# Designing a minibinder against YhbY, edit by edit

The binder covers an arginine-rich helical face of YhbY, a ribosome assembly RNA-binding protein from Lactobacillaceae, and reaches a neighbouring strand and loop. The structures and the effects on binding described here are computed predictions, plausible perhaps, but not measured.

Target sequence: MKLTGKQKRFLRARANRLRPIFEIGKNGPSAVWLTEIQRALASRELIKVNVLQNSATSLADIQTYIETNSDVVVVQTIGKTLILFKPSNHQNHQEISKKVFSI

Starting 74-residue binder: GLYFPGVTSYLFLERDDEEYNLEVDPDGKIYKISDIEFDPDADYEAFLSDEDGNEKKLTKEEALKIVEEYERQQ

Structure prediction before any mutation:
Amino acid sequence: MKLTGKQKRFLRARANRLRPIFEIGKNGPSAVWLTEIQRALASRELIKVNVLQNSATSLADIQTYIETNSDVVVVQTIGKTLILFKPSNHQNHQEISKKVFSI
Amino acid sequence: GLYFPGVTSYLFLERDDEEYNLEVDPDGKIYKISDIEFDPDADYEAFLSDEDGNEKKLTKEEALKIVEEYERQQ
């Protein structure tokens, strides 16, 4: 999925208030971890992931893993965090996707 | 003023793969969001956005005014 600059800026603005709800440590990302990420995105659409100081996996490699193994969009990497987006299929959880695709 | 009234405004300064970002609260307090330092010689594209997708493209002079106010608050 490709997002315009305006759509990405909207998502980044919305993400600023989020607290990380997932972490990546020394073992890096995994299929189980990515399944849990996608479960959270099904209700939240936009989440923040923190990369712990003991991680051997770079932000670029984590982004590649996510993009290779899913349809999750990496909106931004900043500091030790990744901002992730996926539209929900559940109408009562589509506030962000309905707004972002209207701009 | 320049900012979106009553809500948080977000400054995005973009070039190539680099972003310098500030958050401006409704009370005028400014926070730096990005990890990079502002480069005054860079040819940034500048945007000011709110949380609802309203956006303005800023001139270099308008963007610099916000950056200078952030630096004054430090």

The target's helix presents K6, R9, R12, A13, R14 and N16, followed by R17 in a loop, with I78, G79 and K99 nearby. Each candidate is compared with the parent sequence, meaning the best design up to that point.

## 1. Y10→K/D52→W

With Y10→K/D52→W, the modelled interface deteriorates sharply. In the parent, Y10 on the binder's first strand lies against target A13 and N16, while loop residue D52 forms a salt bridge with target R14 and a backbone hydrogen bond to target K99. The candidate has no reliable placement. Adding a positive charge and removing a negative one plausibly suits this basic surface poorly, though either edit could be responsible.

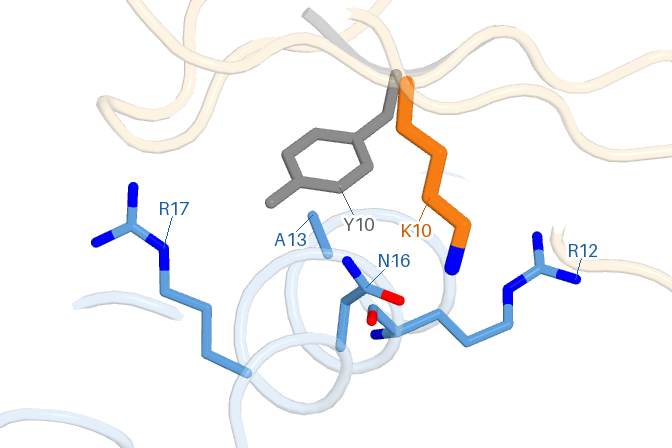
Y10→K laid onto the parent's pose near target A13 and N16, with the old side chain gray, the new one orange and target residues blue. In every panel, a dashed line is a polar contact in that particular model; the text goes by what most predictions agree on, which may be fewer bonds.

## 2. E19→A/V24→I

E19→A/V24→I is expected to enhance affinity. On the binder's second strand, E19 gives up a salt bridge with target R12 and a hydrogen bond to target Q76, leaving an alanine that only grazes R12. Position 24 makes no consistent target contact with either side chain. The contacts don't explain the gain, but that salt bridge appears dispensable. Both edits are carried forward.

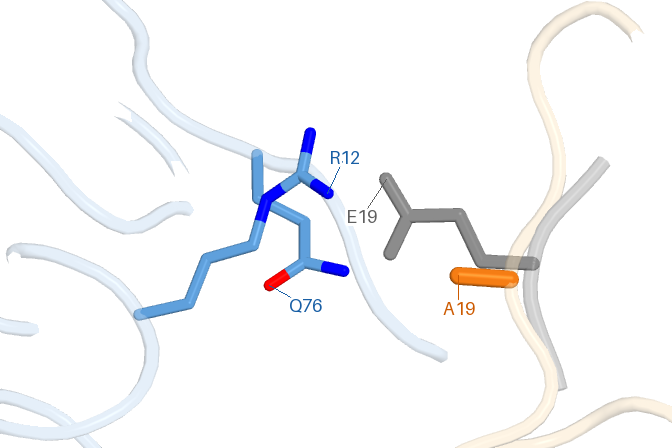
E19→A beside target R12 and Q76.

## 3. I33→R/D50→I

The modelled interface deteriorates with I33→R/D50→I, both in binder loops. I33 only brushes target N16 and I78, whereas the arginine rests against N16. Position 50 loses its faint contact with target A13. Elsewhere, binder E23 loses its hydrogen bond to N16, and binder E51 and D52 lose their bonds to target R14. One closer contact seems a poor trade for these polar links.

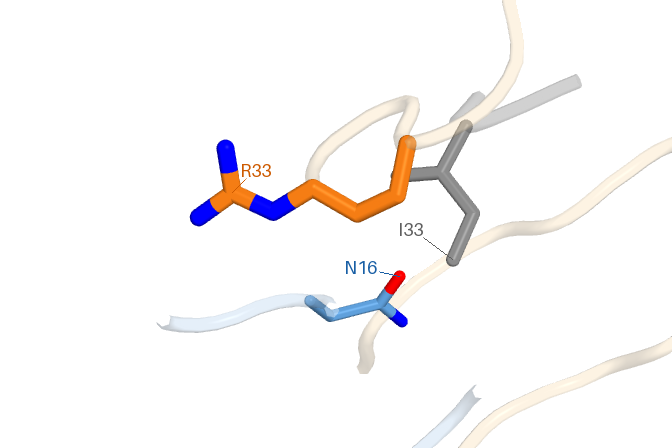
I33→R next to target N16.

## 4. S49→N/E51→Y

S49→N/E51→Y is expected to reduce affinity greatly. The parent's S49, on the fourth strand, sits at the edge of target R9, and loop residue E51 makes a backbone hydrogen bond with target R14. No dependable complex emerges for the candidate. Tyrosine could in principle keep a backbone bond, so added bulk or lost charge may be the trouble.

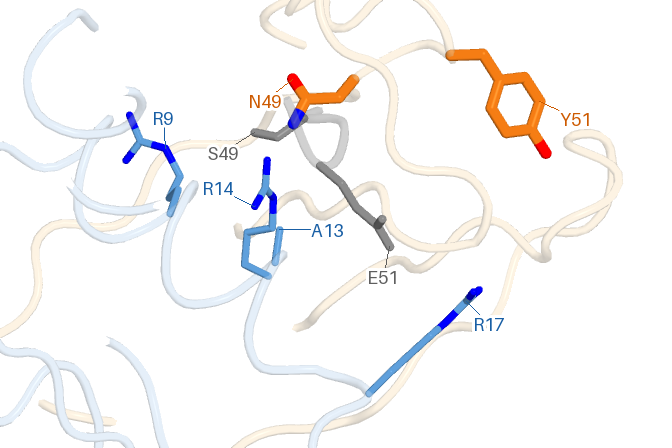
S49→N/E51→Y superimposed on the parent's pose, with target R9, A13, R14 and R17.

## 5. E23→D/D35→E/D50→E/D52→E

For E23→D/D35→E/D50→E/D52→E, the modelled interface deteriorates severely. In the parent, E23 hydrogen-bonds to target N16, D35 to the backbone of target G79, and D52 pairs with target R14, while D50 just reaches target A13. The candidate cannot be placed with confidence. Every edit preserves charge and changes length by one carbon, which suggests that reach matters for at least one of these acids.

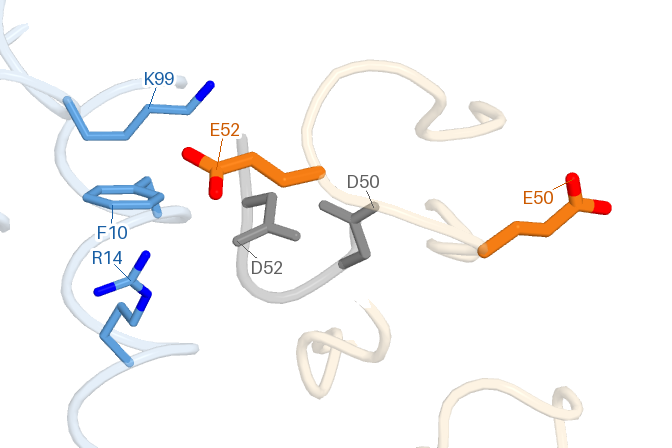
D50→E/D52→E overlaid on the parent's pose near target F10, R14 and K99.

## 6. N21→V

The single edit N21→V improves the modelled interface. On the second strand, the asparagine hardly reaches target Q76, but the valine settles against target R12. Binder E51 also gains contact with target A13. Valine favors strands and can lie along the nonpolar stem of an arginine, and either property could help. This edit joins the parent sequence.

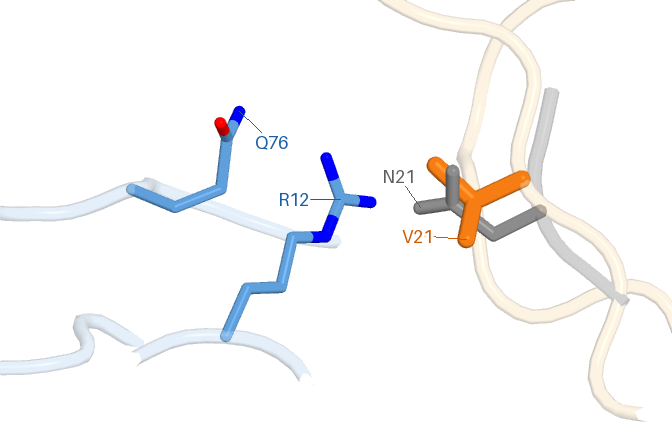
N21→V with target R12 and Q76.

## 7. E23→K

E23→K is expected to reduce affinity. In the current parent, this second-strand glutamate hydrogen-bonds to target N16 and forms a salt bridge with target R17. Lysine keeps neither bond, and the binder also loses its D25 bridge to R17 and its V21 contact with target R12. New contacts from binder Y10 and I33 don't compensate. Since the edit stands alone, it is good evidence that an acid suits this site better than a base.

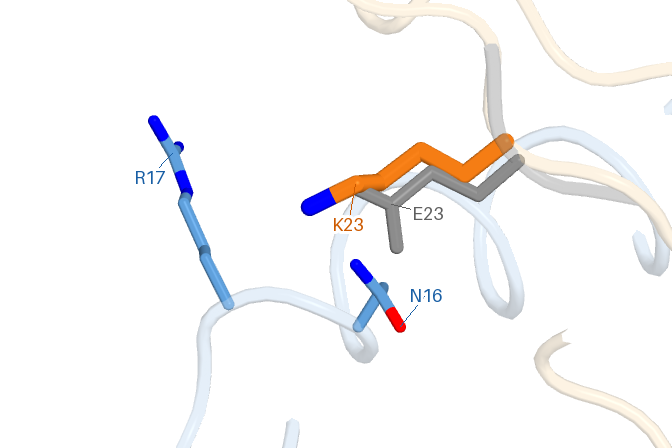
E23→K beside target N16 and R17.

## 8. T8→I/D43→E/S49→V/K60→R

T8→I/D43→E/S49→V/K60→R makes the modelled interface deteriorate. Binder loop position 8 trades a hydrogen bond to target R17 for nonpolar contact, and V49 sits closer against target R9 than serine does. Positions 43 and 60 stay clear of the target. Although binder I33 gains contact with target N16, binder V21 leaves target R12, and binder E51 loses target A13 and R17. Those losses may outweigh the new packing.

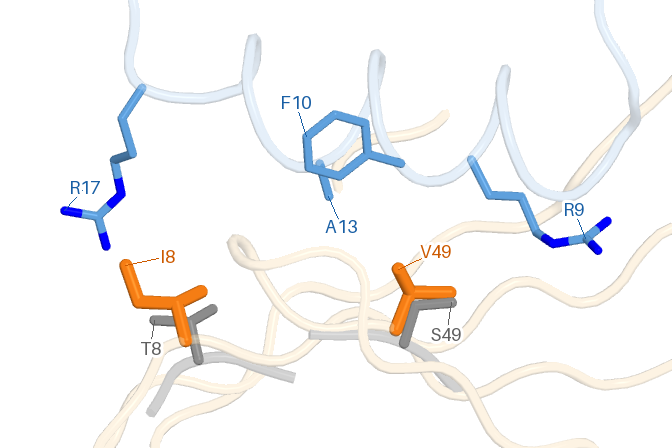
T8→I/S49→V with target R9, F10, A13 and R17.

## 9. T8→I/I33→V/D35→N/F47→Y

Under T8→I/I33→V/D35→N/F47→Y, predicted affinity is essentially unchanged. I8 again replaces a hydrogen bond to target R17 with packing, and V33 fits against target N16. N35 stays against target I78 and G79 but lacks the hydrogen bond to G79, while Y47 covers target R9 as phenylalanine does. Binder E51 loses target A13 and R17. Gains and losses may cancel, and the parent is kept.

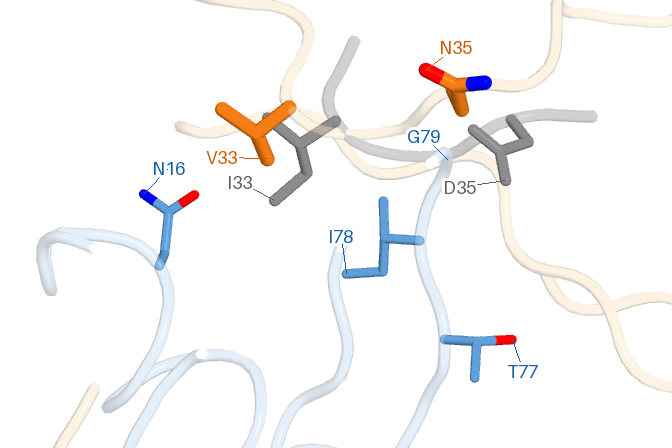
I33→V/D35→N near target N16, I78 and G79.

## 10. F12→Y

F12→Y alone is expected to reduce affinity substantially. On the binder's first strand, F12 lies against both target R9 and R12. Tyrosine keeps the R9 contact and adds a hydrogen bond to its backbone, but loses R12. The salt bridges from binder E23 and D25 to target R17 also disappear. Making room for the hydroxyl may shift the binder, costing more than the new bond returns.

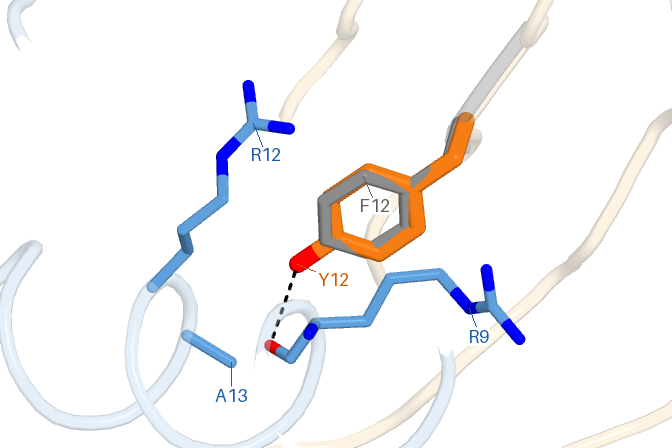
F12→Y among target R9, R12 and A13.

## 11. F12→N/I33→V/F47→Y/E55→R

The modelled interface deteriorates drastically with F12→N/I33→V/F47→Y/E55→R. The parent surrounds target R9 with F12, F47 and a salt bridge from fifth-strand E55, which also touches target K6. The candidate yields no trustworthy arrangement. I33→V and F47→Y both appear in the neutral candidate 9, so suspicion falls on losing the ring at position 12 and reversing the charge at 55.

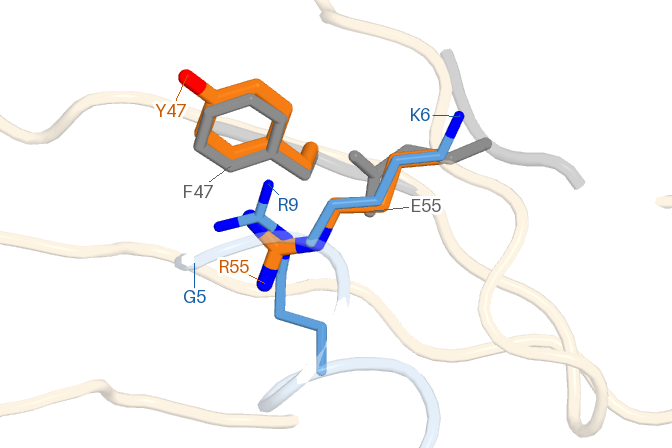
F47→Y/E55→R laid onto the parent's pose beside target K6 and R9.

## 12. E51→D/D52→T

E51→D/D52→T is expected to reduce affinity. The shorter D51 touches target A13 and R14 but loses the backbone bond to R14 and the salt bridge to target R17. T52 keeps the backbone bond to target K99 but has no charge to pair with R14. Binder Y10 gains a bond to the A13 backbone, while binder V21 leaves target R12. The loop's weakened hold on the arginines is a likely cause.

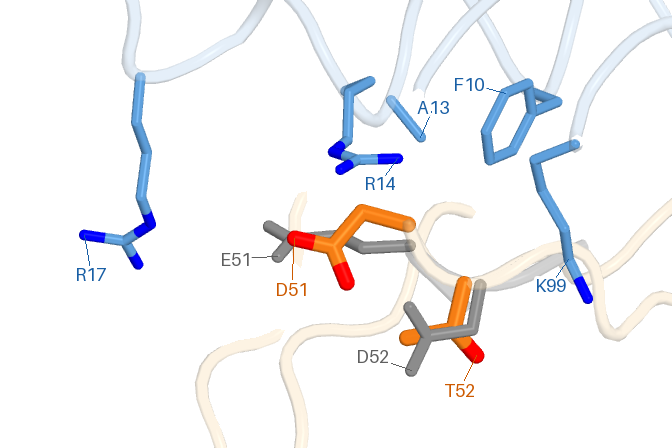
E51→D/D52→T with target A13, R14, R17 and K99.

## 13. Y10→L/E14→K/I33→L/E55→K

Y10→L/E14→K/I33→L/E55→K brings a steep deterioration in the modelled interface, with no credible pose to inspect. In the parent, binder E14 and E55 both form salt bridges with target R9, so two lysines would probably turn attraction into repulsion. Leucine also cannot reproduce the hydrogen bond from binder Y10 to target N16. Binder I33 has only marginal contacts to lose.

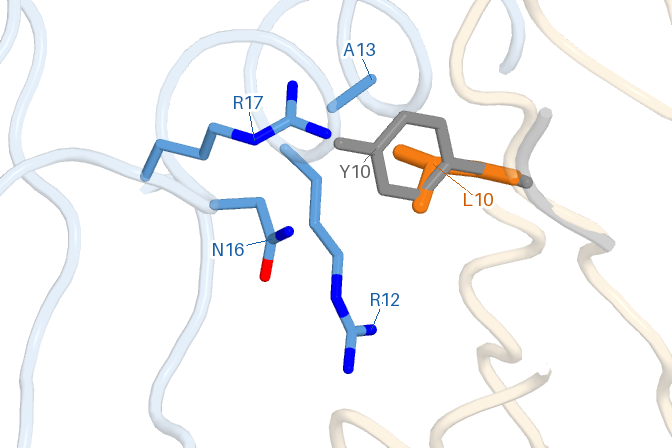
Y10→L superimposed on the parent's pose near target R12, A13, N16 and R17.

## 14. A19→L/E51→D

A large drop in affinity is expected from A19→L/E51→D. The parent's A19 skims target R12, and its E51 contacts target A13, R14 and R17. The candidate's position is too uncertain to read. E51→D accompanies a milder loss in candidate 12, so leucine may add crowding near R12, but neither edit is tested alone.

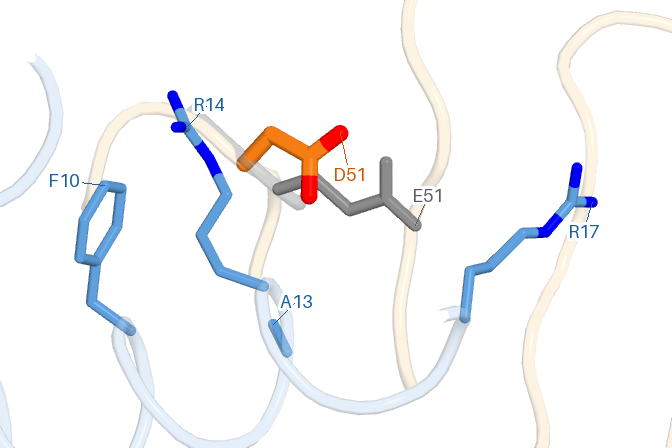
E51→D with target F10, A13, R14 and R17.

## 15. L2→I/T8→P/I33→V/I36→G

With L2→I/T8→P/I33→V/I36→G, all in binder loops, the modelled interface improves. V33 rests against target N16, which isoleucine only brushes. P8 gives up threonine's hydrogen bond to target R17, and positions 2 and 36 make no lasting target contact. The binder also loses its V21 contact with target R12 and its E51 bridge to R17. The contacts hardly explain the gain, though proline and glycine might reshape the loops favorably. All four edits are carried forward.

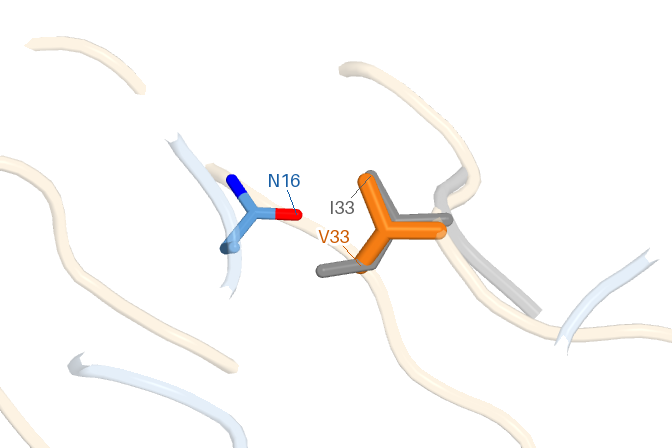
I33→V beside target N16.

## 16. P8→R/F12→V

P8→R/F12→V is expected to reduce affinity markedly. Proline only skirts target R17, whereas arginine presses against it, bringing like charges together. The smaller V12 retains target R9 but loses target R12. The binder's V33 contact with target N16 and D52 bridge to target R14 go too. Repulsion and lost packing could both contribute.

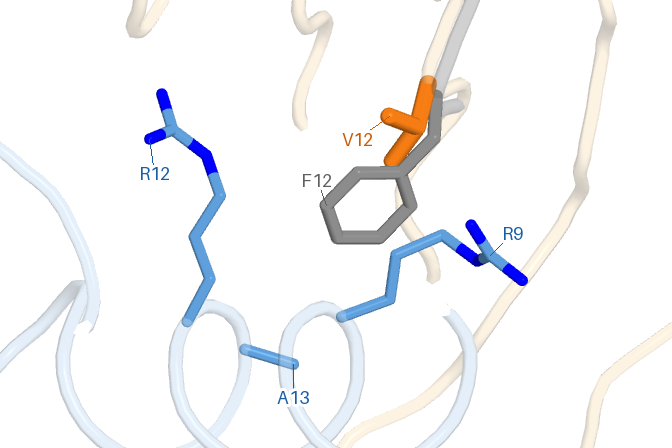
F12→V near target R9, R12 and A13.

## 17. F12→M/E51→M

For F12→M/E51→M, the modelled interface deteriorates greatly. Yet M12 still touches target R9 and R12, and M51 keeps the backbone bond to target R14 while adding contact with R14 and target A13. Binder E14 even gains a salt bridge with R12. The contacts don't account for this result. Flexible methionine may be a poor substitute for a flat ring, or the lost negative charge may matter.

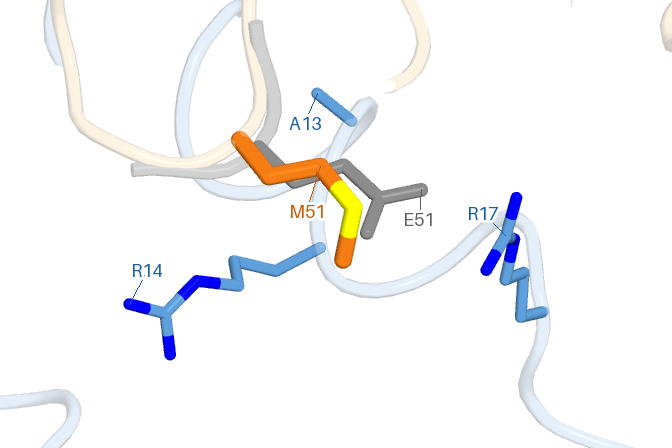
E51→M with target A13, R14 and R17.

## 18. D35→N/E55→D

D35→N/E55→D is expected to reduce affinity. N35 loses the hydrogen bond to the target's G79 backbone and loosens from target I78, while D55 keeps both the target K6 contact and the target R9 bridge. Binder E51 gains contact with target R14, but binder D52 loses its bridge there and binder V33 leaves target N16. Since D35→N also occurs in the neutral candidate 9, it cannot take the blame outright.

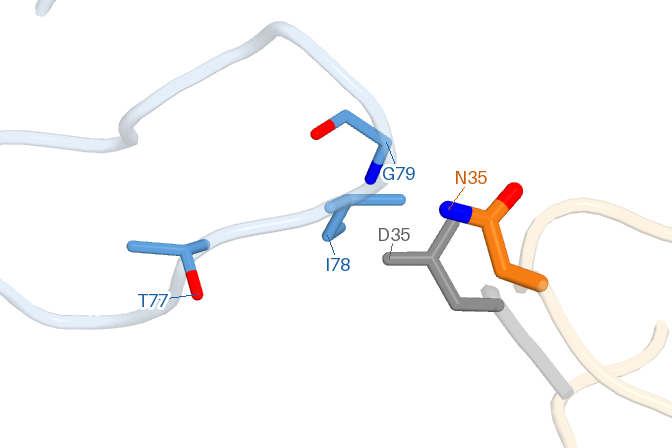
D35→N beside target T77, I78 and G79.

## What this target wants from a binder

The best design is candidate 15, which carries L2→I/T8→P/E19→A/N21→V/V24→I/I33→V/I36→G. Its interface is confidently modelled, and its predicted affinity is far better than that of the starting design.

Final sequence: GIYFPGVPSYLFLERDDEAYVLEIDPDGKIYKVSDGEFDPDADYEAFLSDEDGNEKKLTKEEALKIVEEYERQQ

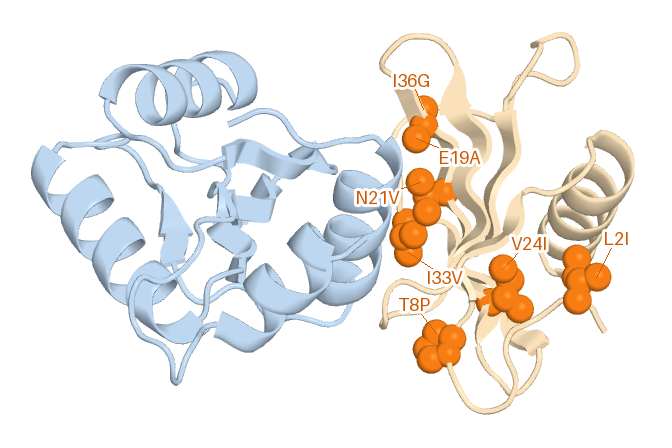
The final complex, with the target pale blue, the binder pale orange and side chains that differ from the start as orange spheres.

The predictions favor aromatic side chains on the target's helix. Binder F12 spans target R9 and R12, and every candidate replacing it fares much worse, including the lone edit to tyrosine. Binder Y10 covers target A13 and hydrogen-bonds to target N16. Binder F47 also covers R9, and tyrosine seems tolerable there.

Around these rings, the predictions favor well-placed acids on the binder: E14 and E55 for target R9, E23 and D25 for target R17, and D52 for target R14. Binder E23 also bonds to target N16, D35 to the target's G79 backbone, and the backbone of the E51–D52 loop to target R14 and K99. Most of these positions are edited only in combination, if at all, so their individual importance is uncertain.

At the margins, the favored design has small nonpolar residues at binder positions 19, 21 and 33, though only V21 is tested alone. The predictions argue against adding positive charges near the target's arginines, casually changing the length of the acids, and assuming that an extra hydrogen bond or contact must help.